# Side-chain replacements in a minibinder against a LytTR-type protein

The target was an HTH LytTR-type domain-containing protein from Paenibacillus.

Target sequence: MEELIQMQYLTVSRDIEGESGIVNLRVHDILFMEFSIPADRVVVHTMEEQFYMNGTLKYWSGMLNTSGYTFRNVDRNLVNVDRIMLIDSVYKKAYFEPEIHKGSKCCTMAFKRYNKIKEELLAYNPGILIV

Starting binder sequence: GVSLKEIRDFAGEMLDSVQEFVAKGLSAEPLEEIYKMHGASFTKEERQIHLSAIELYKTDPNAAIEMNKLLIAAKTEQEALAVIEKYRILGGVN

In silico complex, binder last:
């Protein structure tokens, strides 16, 4: 049952105005989403690139979490919890790969809610490494 | 103003960070970076707690720990504000 749900896609664009055409992006490949005020768009990050779509993080959180995925706000970002591999406890950042380097994509976790957010993330994804 | 609960919750997160820094022998630099990233979203009282923790950590980490323990134990907003002011002075924070 969960395998059938994991084949879902979002329709996105590689540019703010949508002039580059349609991209169907697997929800599983999404690391996190953020809202860009200058672009007036939701920015969707994958490991290799980023895409744009309309709406709000609240709207997409509702749609994704009711569709069998687990996305959570950690600060300003809506994060795909299944893709988190590592949390840096010193800088309060979530990472999506096992070895951090310059340029590794990450999401800042809200300082005021760090312990609560960390507990919630670990409850859903106990494989996350805390460093 | 900020509520006593908000001050105590913030102090709890700050205490955990300072204690981890002591345990790992870290410099104050990551605390400074956290302030750069998040400080605009803090209340006035939360900013003062964080700035005091940074400066106290540089010279006497035990004072930074003590400040946050006293804030967690505070029973009134007035008591919490008095702790904030005491440690602002001890930390030399303007």
């Amino acid at each position: 049952m969960e395998e059938l749900i994991q084949m879902q896609y979002l329709t996105v664009s590689r540019d703010i105005e949508g002039e580059s055409g349609i991209v169907n992006l697997r929800v599983h490949d999404i690391l996190f989403m953020e809202f860009s005020i200058p672009a007036d768009r939701v920015v969707v990050h994958t490991m290799e690139e980023q895409f744009y779509m309309n709406g709000t993080l609240k709207y997409w959180s509702g749609m994704l979490n009711t569709s069998g995925y687990t996305f959570r706000n950690v600060d300003r970002n809506l994060v795909n919890v299944d893709r988190i591999m590592l949390i840096d406890s010193v800088y309060k950042k979530a990472y999506f790969e096992p070895e951090i380097h310059k340029g590794s994509k990450c999401c800042t976790m809200a300082f005021k809610r760090y312990n609560k957010i960390k507990e919630e993330l670990l409850a859903y994804n106990p494989g996350i490494l805390i460093v | 103003g900020v509520s006593l609960k908000e001050i105590r919750d913030f102090a709890g997160e700050m205490l955990d960070s300072v204690q981890e820094f002591v345990a790992k022998g870290l410099s104050a630099e990551p605390l400074e970076e956290i302030y750069k990233m998040h400080g605009a979203s803090f209340t006035k009282e939360e900013r003062q707690i964080h700035l005091s923790a940074i400066e106290l950590y540089k010279t006497d980490p035990n004072a930074a720990i003590e400040m946050n323990k006293l804030l967690i134990a505070a029973k009134t907003e007035q008591e919490a504000l008095a702790v904030i002011e005491k440690y602002r002075i001890l930390g030399g924070v303007n």

All structures and outcomes were computed rather than measured, with each verdict resting on a score for the predicted interface.

## Round 1: E33Q

Binder Glu33, in helix 2, rested against target Tyr91. Its replacement by glutamine was inferior by the score, and the starting design remained the current lead. The binder adopted a different pose, with Gln33 only grazing target Val131. The contacts did not explain why removing this charge moved it.

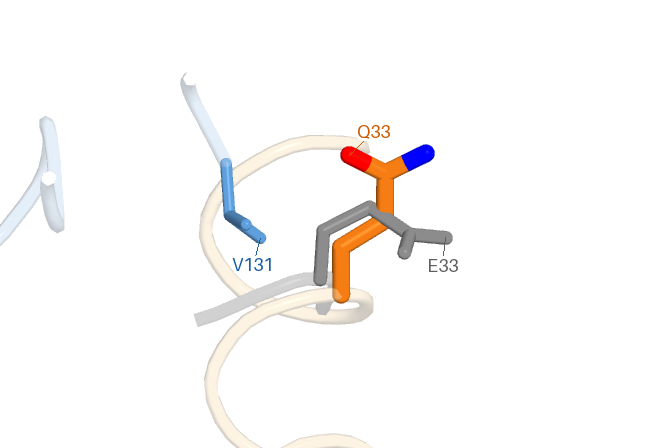
E33Q near target Val131, with the old binder overlaid on the new pose (old side chain gray, new orange, target residues blue). Here and below, any dashes link polar atoms that lie close in one sampled model; the text counts only contacts that most of the models share.

## Round 2: E20Y+P30L

Binder Glu20, in helix 1, hydrogen-bonded to target Ser89, while Pro30, in helix 2, lay against target Val90 and Tyr91. Replacing both was expected to reduce affinity greatly. No reliable pose emerged. Either the loss of a polar contact or the added bulk could have been responsible.

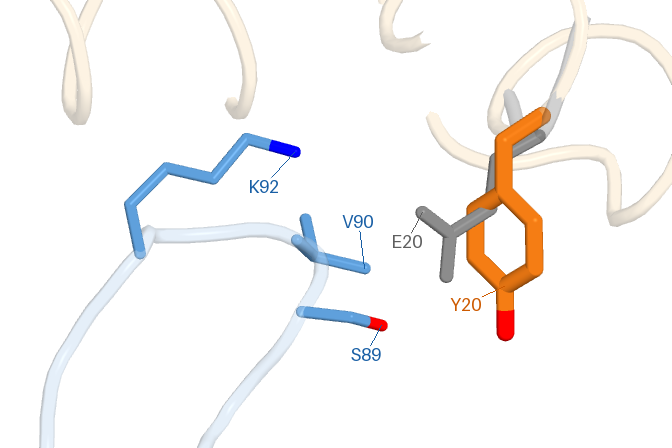
E20Y beside target Ser89, Val90 and Lys92, with the variant overlaid on the earlier pose.

## Round 3: H38Q

Glutamine replaced binder His38, a helix 2 residue touching target Phe111. By the score, this variant was far inferior to the current lead. It could not be placed confidently on the target, leaving no contacts to explain the drop.

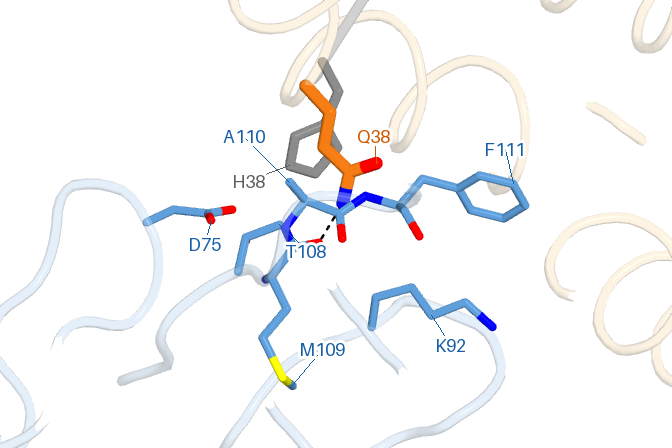
H38Q among target Asp75, Lys92 and Thr108 through Phe111.

## Round 4: F21L

Binder Phe21, in helix 1, leaned on target Val90. Leucine was expected to enhance affinity, and this variant became the current lead.

Leu21 only brushed Val90. Elsewhere, binder Ile34 reached target Lys92 and binder Met37 reached target Thr108, while binder His38 and His50 left target Phe111. The smaller side chain may have let the helices settle more favorably, despite making less contact itself.

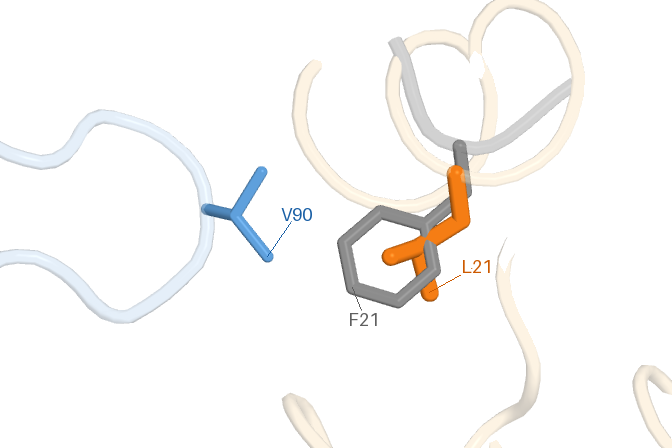
F21L beside target Val90.

## Round 5: P30I

Isoleucine replaced binder Pro30, whose ring met target Val90 and Tyr91. A large reduction in affinity was predicted, and no dependable pose was found. Together with round 2, this suggested that larger branched side chains fit poorly here, or that proline's constrained backbone helped shape helix 2.

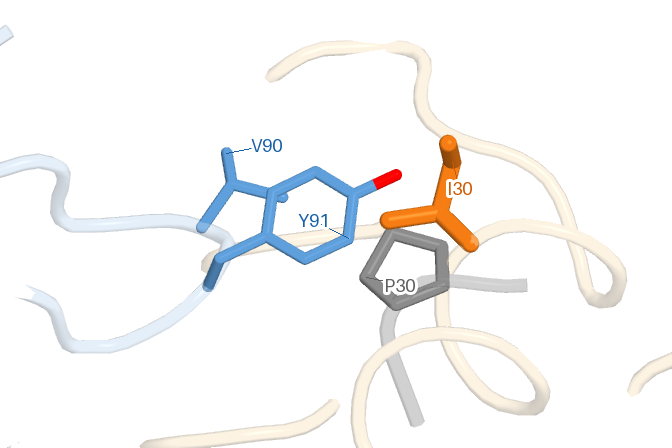
P30I beside target Val90 and Tyr91, with the variant overlaid on the earlier pose.

## Round 6: E13P

Binder Glu13, in helix 1, touched target Phe111, Lys112 and Asn115, hydrogen-bonding to both the side chain and backbone of Asn115. Proline was inferior by the score.

Pro13 contacted target Phe111, Lys112 and Tyr114 without those bonds. Binder Ile34 and Phe42 also parted from target Lys92 and Lys112, respectively. The missing hydrogen bonds probably mattered, and proline may also have strained the helix.

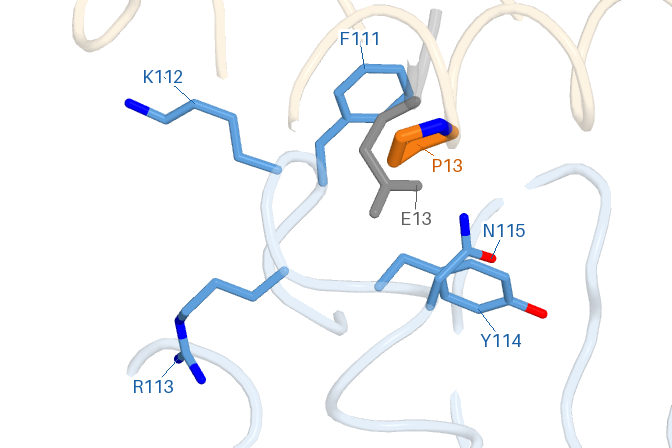
E13P alongside target Phe111 through Asn115.

## Round 7: E29W

Binder Glu29, in helix 2, made only glancing contact with target Tyr91. Tryptophan left predicted affinity essentially unchanged and was not kept. Trp29 likewise skimmed Tyr91, and binder Met37 lost contact with target Thr108. The position seemed too peripheral to benefit from a large ring.

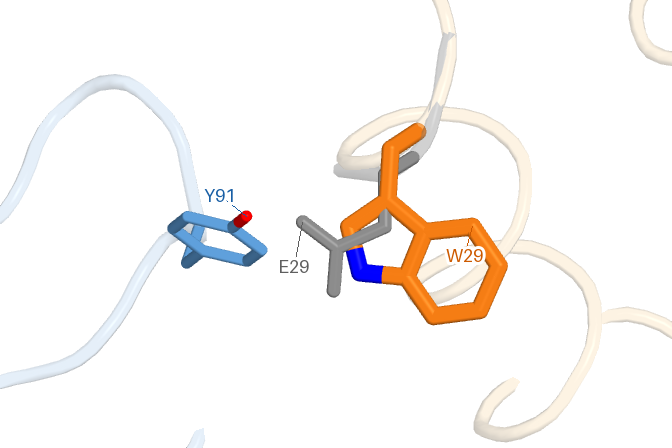
E29W near target Tyr91.

## Round 8: M37E

Binder Met37, in helix 2, lay against target Lys93 and Thr108. The glutamate variant was superior by the score and became the current lead, carrying F21L+M37E.

Glu37 formed a salt bridge with Lys93 and a hydrogen bond to Thr108, while still resting against the threonine. A polar side chain probably suited the amine and hydroxyl of these neighbors better than methionine did.

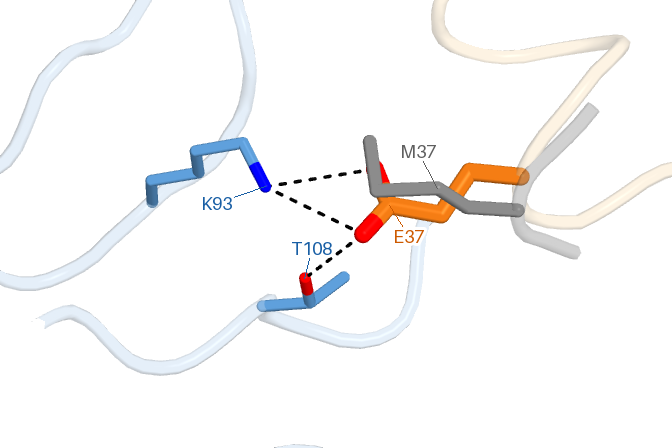
M37E with target Lys93 and Thr108.

## Round 9: H38Q

Glutamine again replaced binder His38, which now touched target Thr108. The replacement was expected to reduce affinity sharply. As in round 3, the pose was too uncertain to offer a structural explanation.

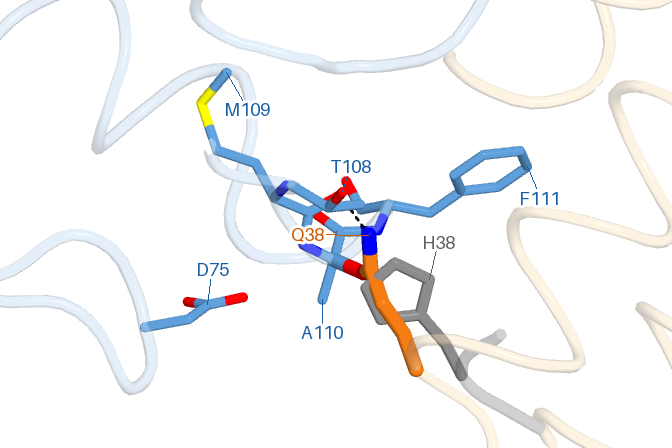
H38Q near target Asp75 and Thr108 through Phe111.

## Round 10: E37Q

This replacement removed the charge from binder Glu37, the partner of target Lys93 and Thr108. The variant was comparable by the score, and glutamate stayed. Gln37 lost the salt bridge but kept the hydrogen bond to Thr108, suggesting that polarity mattered more than charge in round 8.

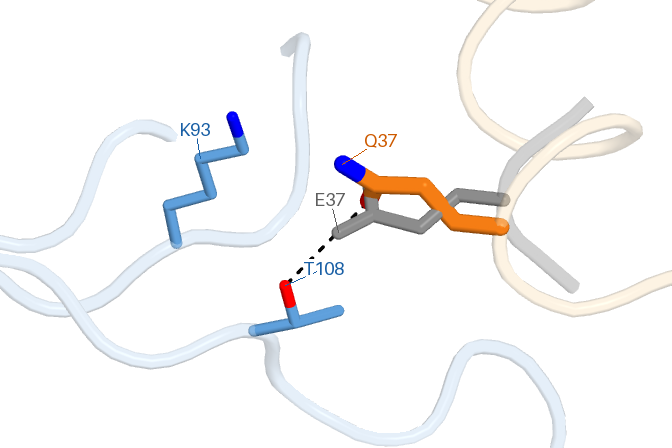
E37Q with target Lys93 and Thr108.

## Round 11: E33Q+F42Y

Binder Glu33 contacted target Tyr91, and Phe42, in a binder loop, sat against target Phe111 and Lys112. The pair was expected to leave affinity about the same and was not carried forward.

Gln33 stayed on Tyr91, joined by binder Ile34, while Tyr42 scarcely reached Phe111. Binder Glu37 lost its hydrogen bond to target Thr108. Gains and losses may have balanced, and the penalty for E33Q in round 1 apparently depended on the surrounding sequence.

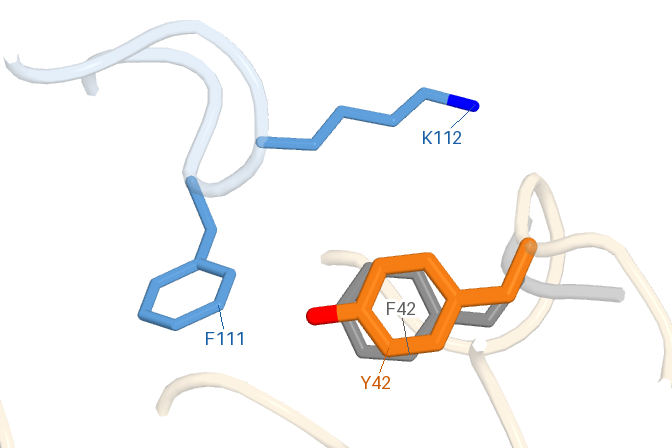
F42Y beside target Phe111 and Lys112.

## Round 12: H38Q+G91A

Binder His38 touched target Thr108, whereas binder Gly91, in helix 5, had no consistent target contact. The combination was superior by the score, and both replacements entered the current lead.

Gln38 nestled against target Thr108, Ala110 and Phe111 and hydrogen-bonded to the backbone of target Met109 and Phe111, a role suited to an amide that can both donate and accept. Binder Ile34 gained contact with target Tyr91, and binder His50 regained target Phe111.

Ala91 had no lasting target contact either, yet it was the only difference from the round 9 variant. Alanine favors helices more than glycine does, so it may have steadied the fold enough for Gln38 to engage. G91A was not tested alone.

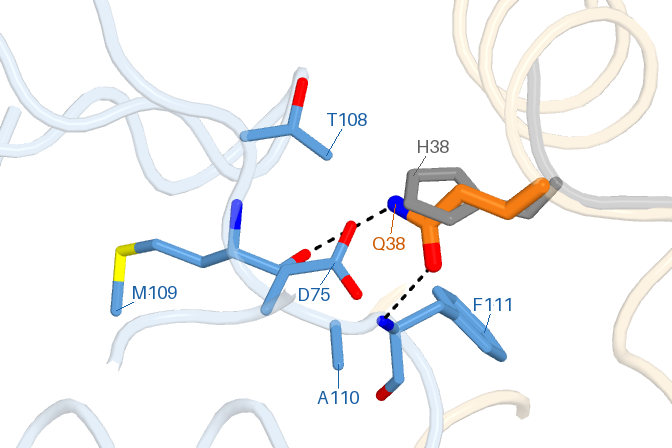
H38Q with target Asp75 and Thr108 through Phe111.

## Round 13: F10M

Binder Phe10, in helix 1, pressed against target Phe111 and Lys112. Methionine was roughly equivalent by the score and was not adopted.

Met10 kept only the Phe111 contact. Binder Leu31 reached that ring as binder Phe42 left it, and binder Lys24 lost a hydrogen bond to the backbone of target Val131. The hydrophobic cluster around Phe111 seemed able to rearrange at little cost.

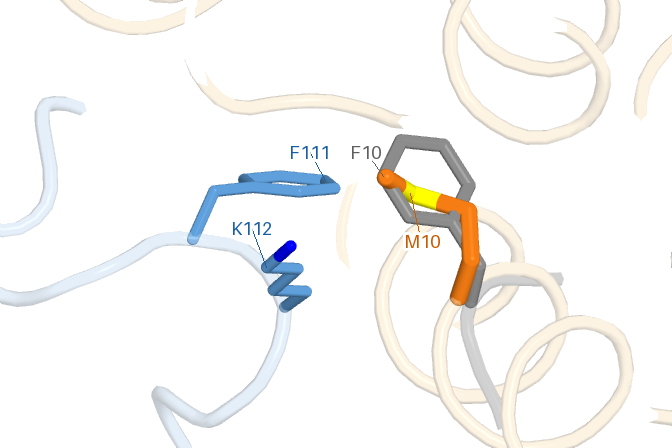
F10M beside target Phe111 and Lys112.

## Round 14: D16A+E20R

In binder helix 1, Asp16 hydrogen-bonded to target Asn115, while Glu20 bonded to target Ser89 and touched Val90. Predicted affinity hardly moved, so the current lead stood.

Ala16 made no stable contact. Arg20 bonded to the Ser89 backbone but sat near the like charge of target Lys92. Binder Glu13 gained a salt bridge with that lysine, giving up its contact with target Lys112 and its bonds to the Tyr114 and Asn115 backbone. The new pairing may have offset the losses.

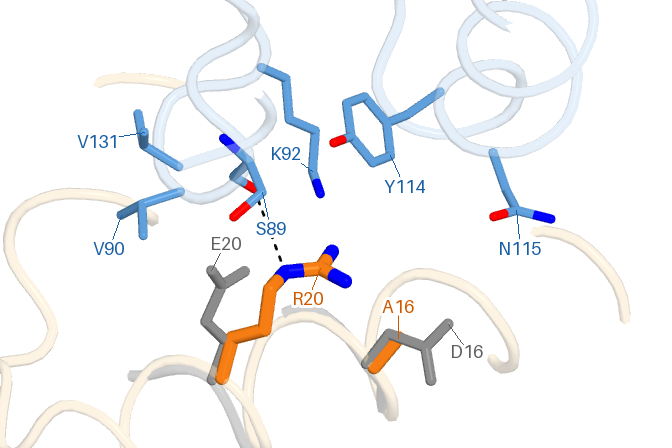
D16A+E20R with target Ser89, Val90, Lys92, Tyr114, Asn115 and Val131.

## Round 15: E13L+L26M

Binder Glu13 touched target Phe111 and Lys112 and hydrogen-bonded to Tyr114 and Asn115, while Leu26, in a binder loop, met target Val90. The double replacement was far inferior by the score.

Leu13 retained Phe111 and Lys112, and Met26 retained Val90, but the pose shifted. Binder Asp16 and Glu37 lost their hydrogen bonds to the target, and binder Ile34 left target Lys92. Leucine's inability to replace the Glu13 hydrogen bonds was a plausible cause, although L26M could have contributed.

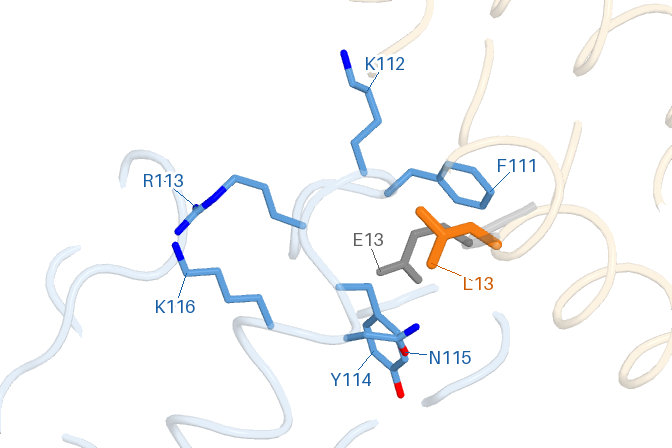
E13L alongside target Phe111 through Lys116.

## Round 16: E13Y

Tyrosine replaced binder Glu13, which bonded to the backbone of target Tyr114 and Asn115 and to the Asn115 side chain. This was expected to reduce affinity.

Tyr13 touched target Phe111 and Lys112 but made none of those bonds. Binder Glu37 and Gln38 both left target Thr108, although binder Lys24 gained a hydrogen bond to target Ser89. A hydroxyl on a bulky ring apparently could not stand in for the carboxylate.

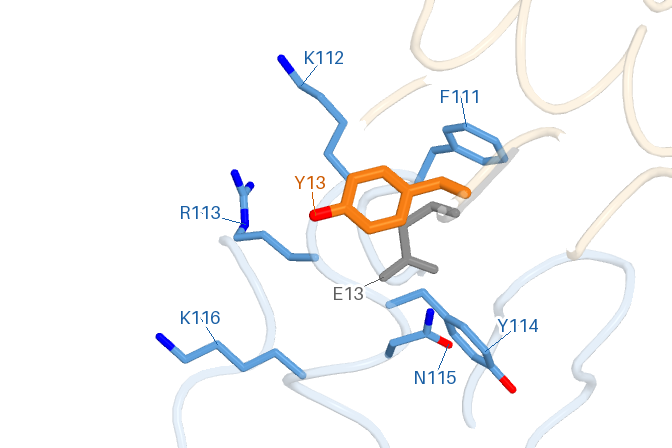
E13Y alongside target Phe111 through Lys116.

## The final design and what the predictions favored

The best design came from round 12 and carried F21L+M37E+H38Q+G91A. It was far superior to the start by the score, with a confidently predicted interface.

Final binder sequence: GVSLKEIRDFAGEMLDSVQELVAKGLSAEPLEEIYKEQGASFTKEERQIHLSAIELYKTDPNAAIEMNKLLIAAKTEQEALAVIEKYRILAGVN

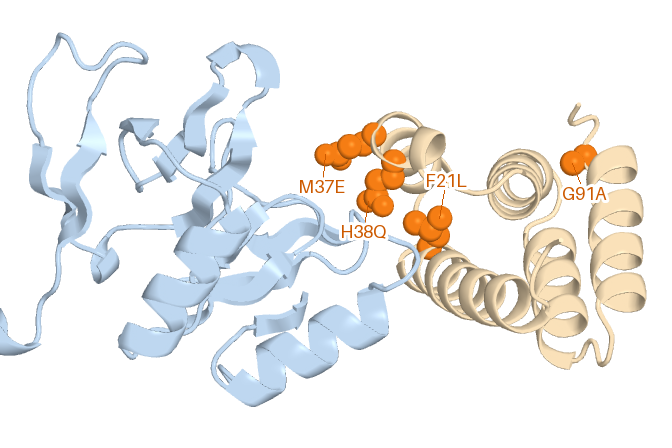
The final complex, with the target pale blue, the binder pale orange and side chains differing from the start as orange spheres.

The predictions favored a hydrophobic cluster around target Phe111, including binder Phe10, Met14, Ile34 and Phe42, with methionine tolerated at position 10. Binder Leu26 and Pro30 covered target Val90, and nearby position 21 did better with leucine than phenylalanine.

Around these patches, the target favored polar partners: binder Glu13 for target Tyr114 and Asn115, glutamate or glutamine at binder position 37 for target Thr108, and binder Gln38 for the target backbone at Met109 and Phe111. Binder Glu46 paired with target Lys112 but was never varied.

For predicted affinity, the changes to avoid were proline or bulky side chains at binder position 13, larger branched residues in place of Pro30, and Gln38 without its companion Ala91.